The target is DNA polymerase IV from Psychromonas.

Target sequence: MNLDALRETAVDSSHTQRKIIHIDMDSFFASVEIRDNPAYATVPLAIGGKSQHRGVLSTCNYIAREYGLHSAMPVFKAKQLCPELVIVPGRMSVYVEVSKKLREIFNRYTHLVEPLSLDEAFLDVTDCELFQGSATFIAQDIRRAIEEELNLTASAGVSYCKFLAKIASDENKPNGQCVISPEQAMEFISQLPLKKIPGVGKVGQQNLAEKGLFNCHDIAQYPEQKLLAEFGKLGQSLLAYSKGIDNRQVQPNRERKSVAVEHTFEHNLLSEAQCVSYLQQYYQELLLRVEKHLDKKRITKLGVKVKFSDFVIKSTERKYTQLNESIFEQLLHQLIEANPNKPIRLLGLSVGLADKANEHPIQLSLIDE

Starting binder sequence: SEEEEKEEIEDEFENFSDTSFLKMFKFLIDELLDEAEDDEEVQEIVEEYESITLDNFNLDIFVRLYLFYLKRKRRR

Predicted structure:
Amino acid sequence: MNLDALRETAVDSSHTQRKIIHIDMDSFFASVEIRDNPAYATVPLAIGGKSQHRGVLSTCNYIAREYGLHSAMPVFKAKQLCPELVIVPGRMSVYVEVSKKLREIFNRYTHLVEPLSLDEAFLDVTDCELFQGSATFIAQDIRRAIEEELNLTASAGVSYCKFLAKIASDENKPNGQCVISPEQAMEFISQLPLKKIPGVGKVGQQNLAEKGLFNCHDIAQYPEQKLLAEFGKLGQSLLAYSKGIDNRQVQPNRERKSVAVEHTFEHNLLSEAQCVSYLQQYYQELLLRVEKHLDKKRITKLGVKVKFSDFVIKSTERKYTQLNESIFEQLLHQLIEANPNKPIRLLGLSVGLADKANEHPIQLSLIDE
Amino acid sequence: SEEEEKEEIEDEFENFSDTSFLKMFKFLIDELLDEAEDDEEVQEIVEEYESITLDNFNLDIFVRLYLFYLKRKRRR
């Protein structure tokens, strides 16, 4: 263990080596459709809208991927690359029900489950006693349960942090798993392309490439102050990841950033007075919805949003720590006064939220509170 | 009741990432258009929400769209 690993442990008050699993379903929507109609298993298949003018693919099976198809590809382009492509409409309610069953399986192993989407999640199995605490066997058993009970396959990544677990889950896809132990981490990271790191978008990748930075080895050789000056927060993340450091916790209860109530009127409203009566109704709805969060969250701001008849959206907000109807009325007045003689199509109220206690479970090692 | 169903949907999805919500949101819009492009109620929802991005997305918007979607599925 090097000094950087000791610093990481010292920042984490538990000092326990974590066991993190990332589960990622294999071509989720497509796999559900193939499960429910096996004839789809032998054709290039995509799930998405059939409109040739507006449709995009949601996902596709591995046969379709061999033609260069991917999610978000326009249907017309997909048909050019793969004229025999079968496109079926999605069944979102079915995918949601399967996703619920996935989380029921996950909860057999740990309550520390952070779903990222319908088809992927982080699990912190550090305290799981099944299989004598072996995260490798726990991940294998999760994937077995998914296949036996849902007739679907999943891939898994296992490591001591979220970053490596998520990357590992792609290594032996489909229907496989990859374990990156603490002892193997630095060798794996040194060869890791930066484009595979979560948070490196297309622009970020291009900017890094212009500086000759293509993998984590390159980051390790680059002057640290120059990296931080040129890339800001991205540079901070890349520096930490290149050293095998990621202190982010699995978050079963994702931080709720806001609560909002908004409605579109059947007929545009012509006056501020009409809007105020709806504002008062929406405030009561907002109060009820915010109250369930206040034992763990605090209010940081109040906001009003208006969409005018020309579909222009204007909003304004004010830092404030309590719900207050009068503040919303003042904000509404400001918006209407700044945009006179415009009928109002939509009114929305919002509340900003933050954690009451500023604990350090998700912060990188650079910031402590 | 409808308010209880909104709360159940809200609780189900509140932990998902914003990018996951945006993908599901756009998928639901496409599914509705494929089934009922000429339906005035569908067109109103599409017009209202077609420019949703990560900067202006919230859970309440998704909950309303998903509830609308479920109600249309039950009409079969």

All structures and binding effects described here are computed predictions, not laboratory measurements.

## Mutant 1

Problem: The starting binder is the first reference. Its Phe27, in helix 2, nestles among target Phe29, Ile47, Ser58, Gly90, Met92 and Tyr95, while its Leu59, in helix 4, rests against target Arg256. Does Phe27→Asp/Leu59→Arg impair binding?

Solution: Yes, predicted binding suffers. Asp27 only hydrogen-bonds to target Ser58, and Arg59 grazes target Lys257. Losing a ring from a largely nonpolar pocket probably hurts, as may adding positive charge near basic residues, but the swaps are not tested separately.

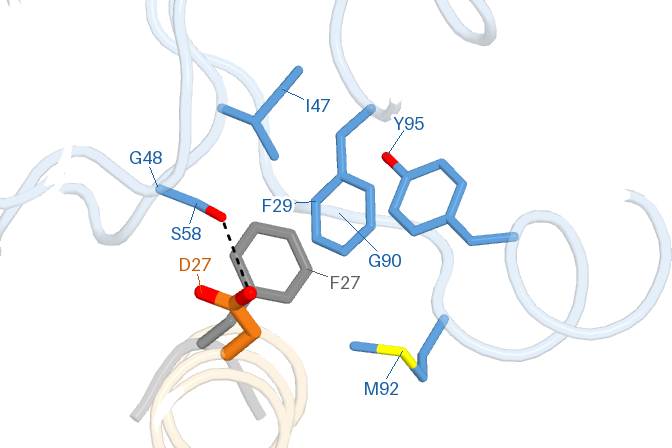
Phe27→Asp, with the old side chain gray, the new one orange, and target residues including Phe29, Ile47 and Tyr95 blue. Throughout, dashed lines are the polar contacts of just the one model drawn; only those that persist from model to model count as bonds in the text.

## Mutant 2

Problem: Binder Glu10, in helix 1, forms salt bridges with target Arg256 and Lys292. Binder Tyr69, in helix 4, lies against target Met92 and Ser93 and hydrogen-bonds to their backbone. Does Glu10→Leu/Tyr69→Ala strengthen the hold?

Solution: No, modelled binding weakens. Leu10 only brushes target Arg256 and Arg289, and Ala69 makes no lasting contact. Either set of lost polar bonds could be responsible.

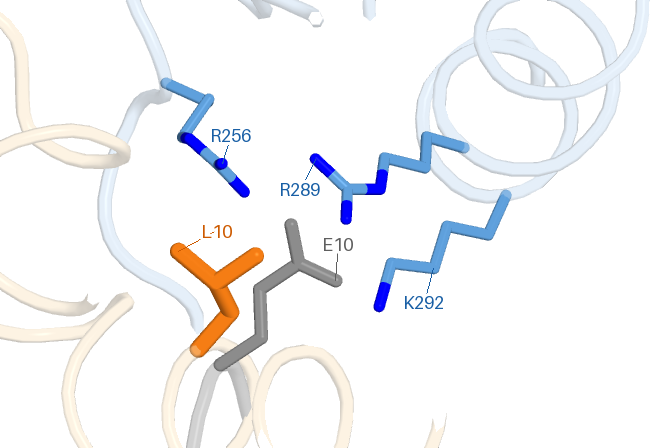
Glu10→Leu beside target Arg256, Arg289 and Lys292.

## Mutant 3

Problem: Binder Glu44, in helix 3, skims target Arg345, and binder Asn58, in a loop, skims target Ala260 and Glu262. Would Glu44→Trp/Asn58→Met bind any differently from the reference?

Solution: Yes, more weakly in the prediction. Neither new side chain settles on the target. Exposed nonpolar groups may be unfavorable, but the contacts offer no clear explanation.

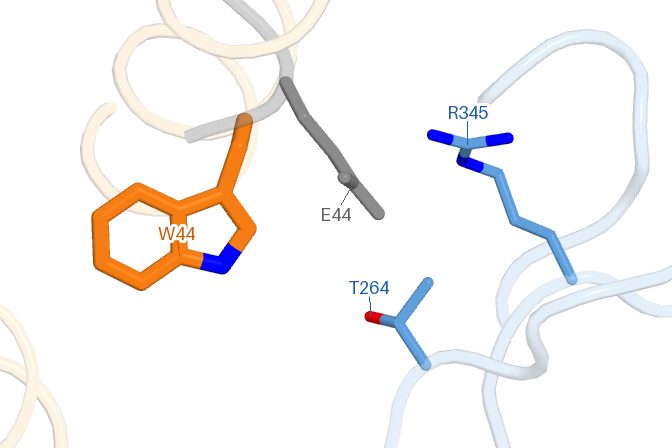
Glu44→Trp with target Thr264 and Arg345.

## Mutant 4

Problem: Binder Glu12, in helix 1, leans on target Lys100 and pairs with Arg103. Binder Asp60, in helix 4, touches target Ala260 and pairs with Arg289. Is Glu12→Ala/Asp60→Glu a gain or a loss?

Solution: Seemingly a loss, as computed. Ala12 hardly reaches target Arg103, while Glu60 keeps the salt bridge but leaves target Ala260. Reduced contact at either position could account for it.

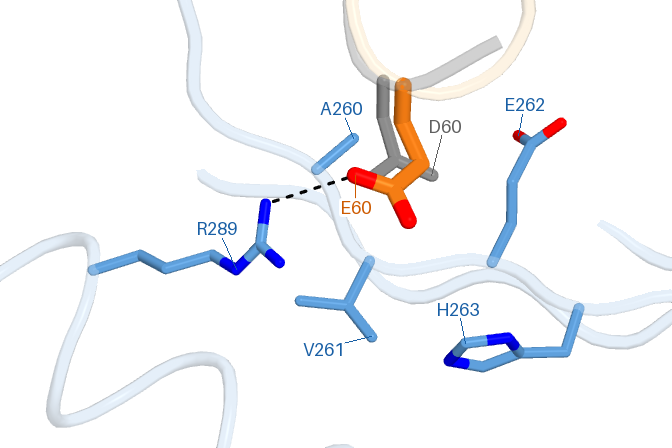
Asp60→Glu near target Ala260, Glu262 and Arg289.

## Mutant 5

Problem: Binder Ser20, in helix 2, sits against target Ser117. Will the target be bound less tightly after Ser20→Glu?

Solution: No, it is expected to be held about as tightly. Glu20 meets the same residue and gains no salt bridge, so its charge apparently adds little.

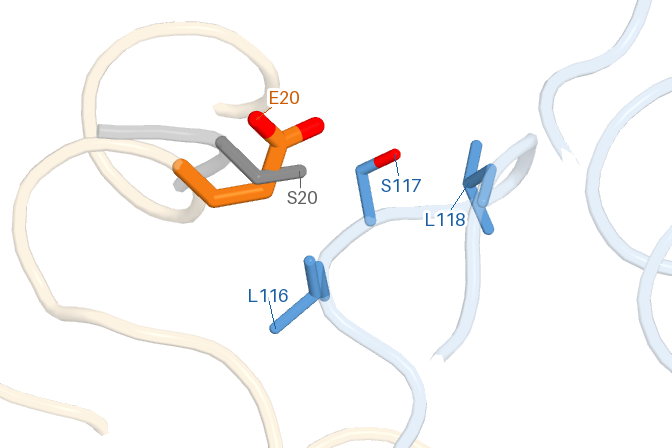
Ser20→Glu alongside target Leu116, Ser117 and Leu118.

## Mutant 6

Problem: The reference still has Ser20 against target Ser117. Is binding impaired by Ser20→Pro?

Solution: No, predicted binding is preserved. Pro20 touches both Leu116 and Ser117 of the target, without clear benefit. This position seems to tolerate quite different side chains.

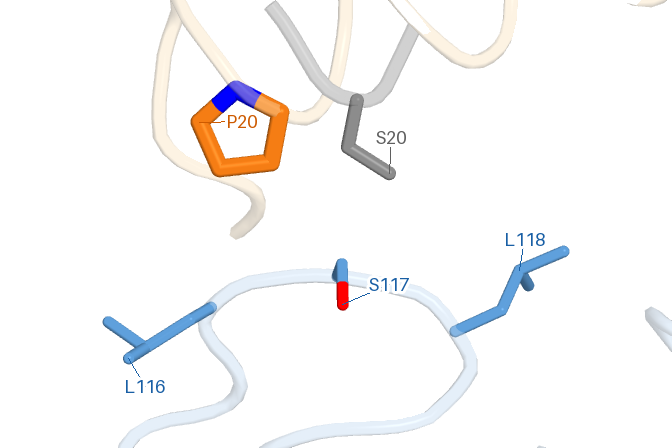
Ser20→Pro alongside target Leu116, Ser117 and Leu118.

## Mutant 7

Problem: Binder Ser17, in the loop between helices 1 and 2, hydrogen-bonds to the backbone of target Leu116 through both its backbone and its side chain. Does Ser17→Pro strengthen the hold?

Solution: Yes, modelled binding strengthens, and this mutant becomes the reference. Pro17 gives up those bonds but fits against target Leu116 and Arg254, and binder Asp60 gains a salt bridge to target Arg256. Proline restricts the backbone, so it may hold the loop in a suitable shape.

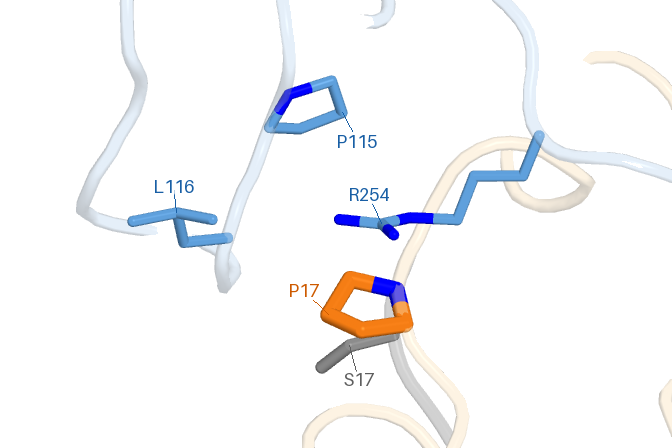
Ser17→Pro with target Pro115, Leu116 and Arg254.

## Mutant 8

Problem: Binder Pro17 now rests on target Leu116 and Arg254, and binder Glu47, in helix 3, on target Phe311. Would Pro17→Ser/Glu47→Asp bind any differently?

Solution: Yes, it is predicted to bind far more weakly. Ser17 only grazes the proline's partners, and the shorter Asp47 has no stable contact. Undoing the proline probably costs something, and leaving target Phe311 may add to that.

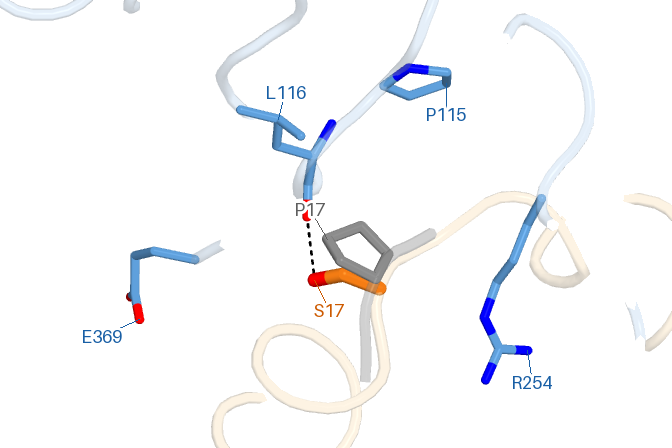
Pro17→Ser with target Pro115, Leu116, Arg254 and Glu369.

## Mutant 9

Problem: Binder Leu67, in helix 4, has no regular target partner, whereas Pro17 contacts target Leu116 and Arg254. Is Pro17→Ser/Leu67→Tyr a gain or a loss?

Solution: The computed result is a loss. Ser17 hydrogen-bonds to the backbone of target Leu116, and Tyr67 stays unengaged. Given mutant 7, the missing proline is the likelier cause, though Tyr67 may contribute.

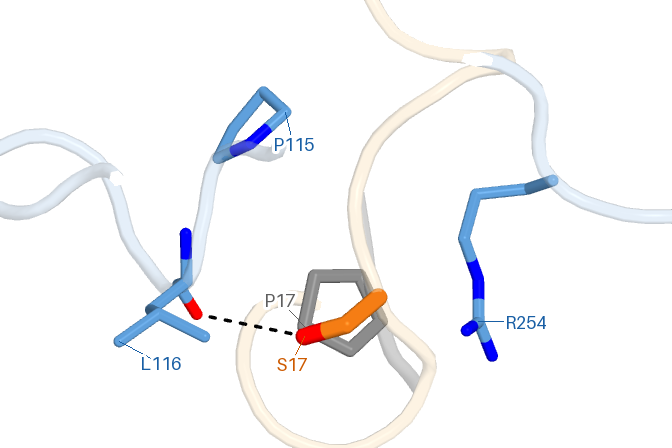
Pro17→Ser beside target Pro115, Leu116 and Arg254.

## Mutant 10

Problem: Binder Glu12 touches target Lys100 and pairs with Arg103, while binder Phe21, in helix 2, makes no consistent contact. Will the target be bound less tightly after Glu12→Tyr/Phe21→Leu?

Solution: No, more tightly in the model, so both swaps join Pro17 in the reference. Tyr12 lies against target Ser99 and Lys100, hydrogen-bonding to the serine and to the lysine's backbone. This fit may outweigh the salt bridges lost at binder positions 10 and 12, but Leu21, though away from the target, could help indirectly.

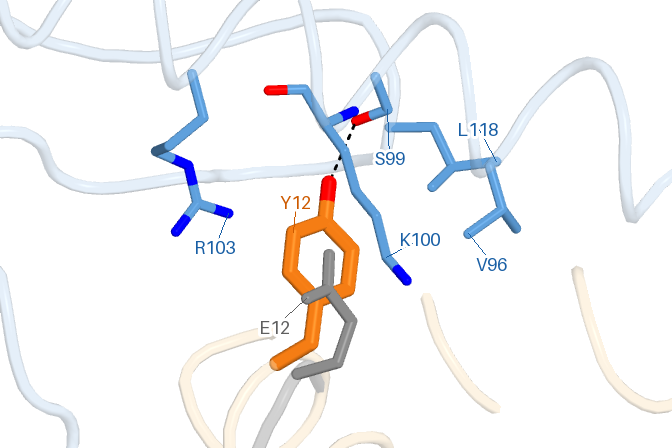
Glu12→Tyr near target Ser99, Lys100 and Arg103.

## Mutant 11

Problem: Binder Asp30, in helix 2, hydrogen-bonds to the backbone of target Gly49 and touches Arg54. Binder Leu59 now just brushes target Arg256. Is binding impaired by Asp30→Thr/Leu59→Glu?

Solution: No, predicted binding holds about level. Thr30 meets target Gly48, and Glu59 pairs with target Arg256 while binder Glu14 loses that partner. One salt bridge may simply replace another.

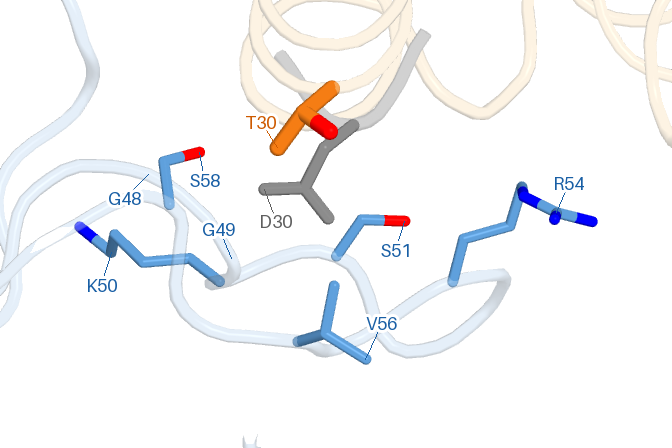
Asp30→Thr beside target Gly48, Gly49 and Arg54.

## Mutant 12

Problem: Binder Met24, in helix 2, presses against target Met92 and Leu118. Does Met24→Leu strengthen the hold?

Solution: No, modelled binding stays roughly where it is. Leu24 keeps both partners, suggesting that either nonpolar side chain covers this patch adequately.

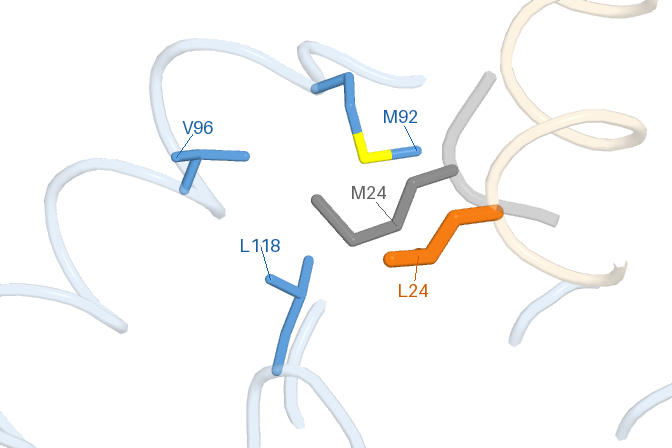
Met24→Leu with target Met92, Val96 and Leu118.

## Mutant 13

Problem: Binder Leu59 makes only glancing contact with target Arg256. Would Leu59→Asp bind any differently from the reference?

Solution: No, essentially no differently in the prediction. Asp59 forms a salt bridge with target Arg256, and binder Glu14 again loses its own. The two acids appear to compete for one arginine.

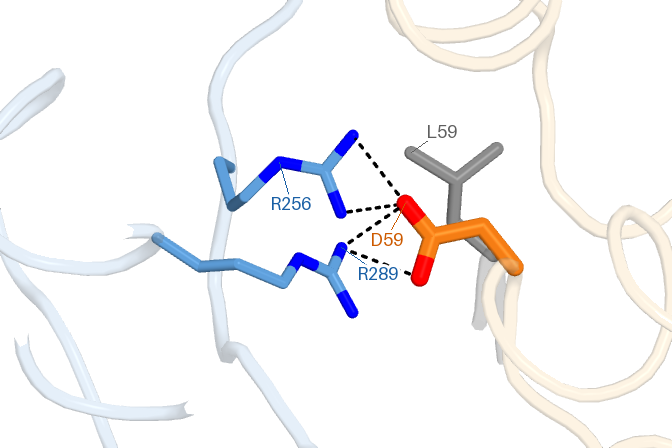
Leu59→Asp near target Arg256 and Arg289.

## Mutant 14

Problem: Binder Asp30 engages the target's Gly49 backbone and Arg54. Is Asp30→Ser a gain or a loss?

Solution: Seemingly neither, as computed. Ser30 only skims target Gly49, while binder Asp34 shifts its hydrogen bond from the backbone of target Ser51 to that of Lys50. This target loop may accept several arrangements.

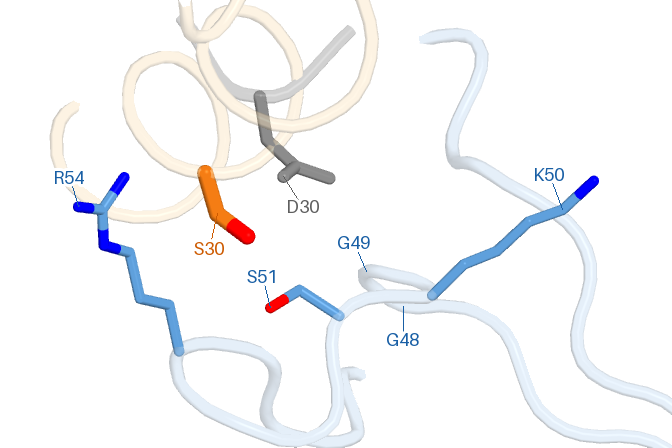
Asp30→Ser beside target Gly49, Lys50, Ser51 and Arg54.

## Mutant 15

Problem: Binder Ile61, in helix 4, rests on target Glu262. Will the target be bound less tightly after Ile61→Val?

Solution: No, expected binding is about equal. The smaller Val61 loses the contact, which suggests that it contributes little.

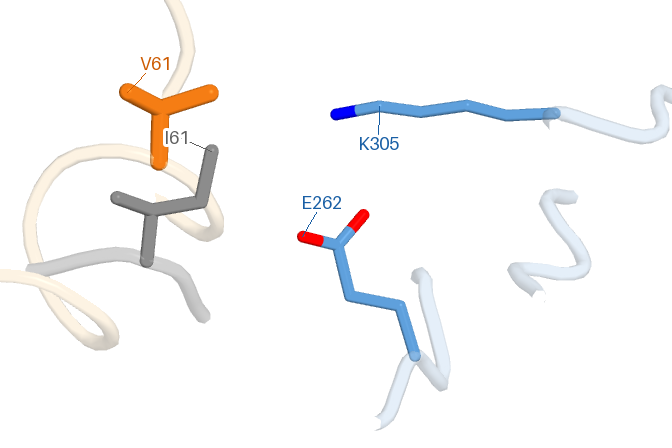
Ile61→Val with target Glu262 and Lys305.

## What the target wants

The best design is mutant 10, which carries Glu12→Tyr/Ser17→Pro/Phe21→Leu and is predicted to bind far better than the start.

Final binder sequence: SEEEEKEEIEDYFENFPDTSLLKMFKFLIDELLDEAEDDEEVQEIVEEYESITLDNFNLDIFVRLYLFYLKRKRRR

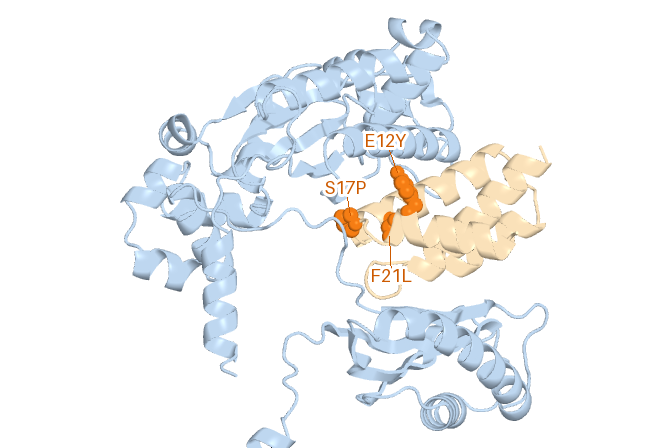
The final complex, with the target pale blue, the binder pale orange and side chains that differ from the start as orange spheres.

The predictions favor proline at binder position 17, against target Leu116 and Arg254. They also favor tyrosine at 12, against target Ser99 and Lys100, though it is tested only together with leucine at 21. The modelled interface has a nonpolar center, where binder Phe27 fills its pocket and methionine or leucine at 24 covers target Met92 and Leu118. Around it, binder Tyr69 bonds to the target backbone, and binder Glu10, Glu14, Glu44 and Asp60 pair with target arginines.

Binder positions 20, 30 and 61 tolerate the swaps tried, and an extra acid at 59 brings no predicted gain. The predictions argue against removing Pro17. With less certainty, because the swaps come in pairs, they also disfavor an acid at 27, a base at 59, alanine at 12 or 69, changing the length of the acids at 47 and 60, and nonpolar side chains at 10, 44 and 58.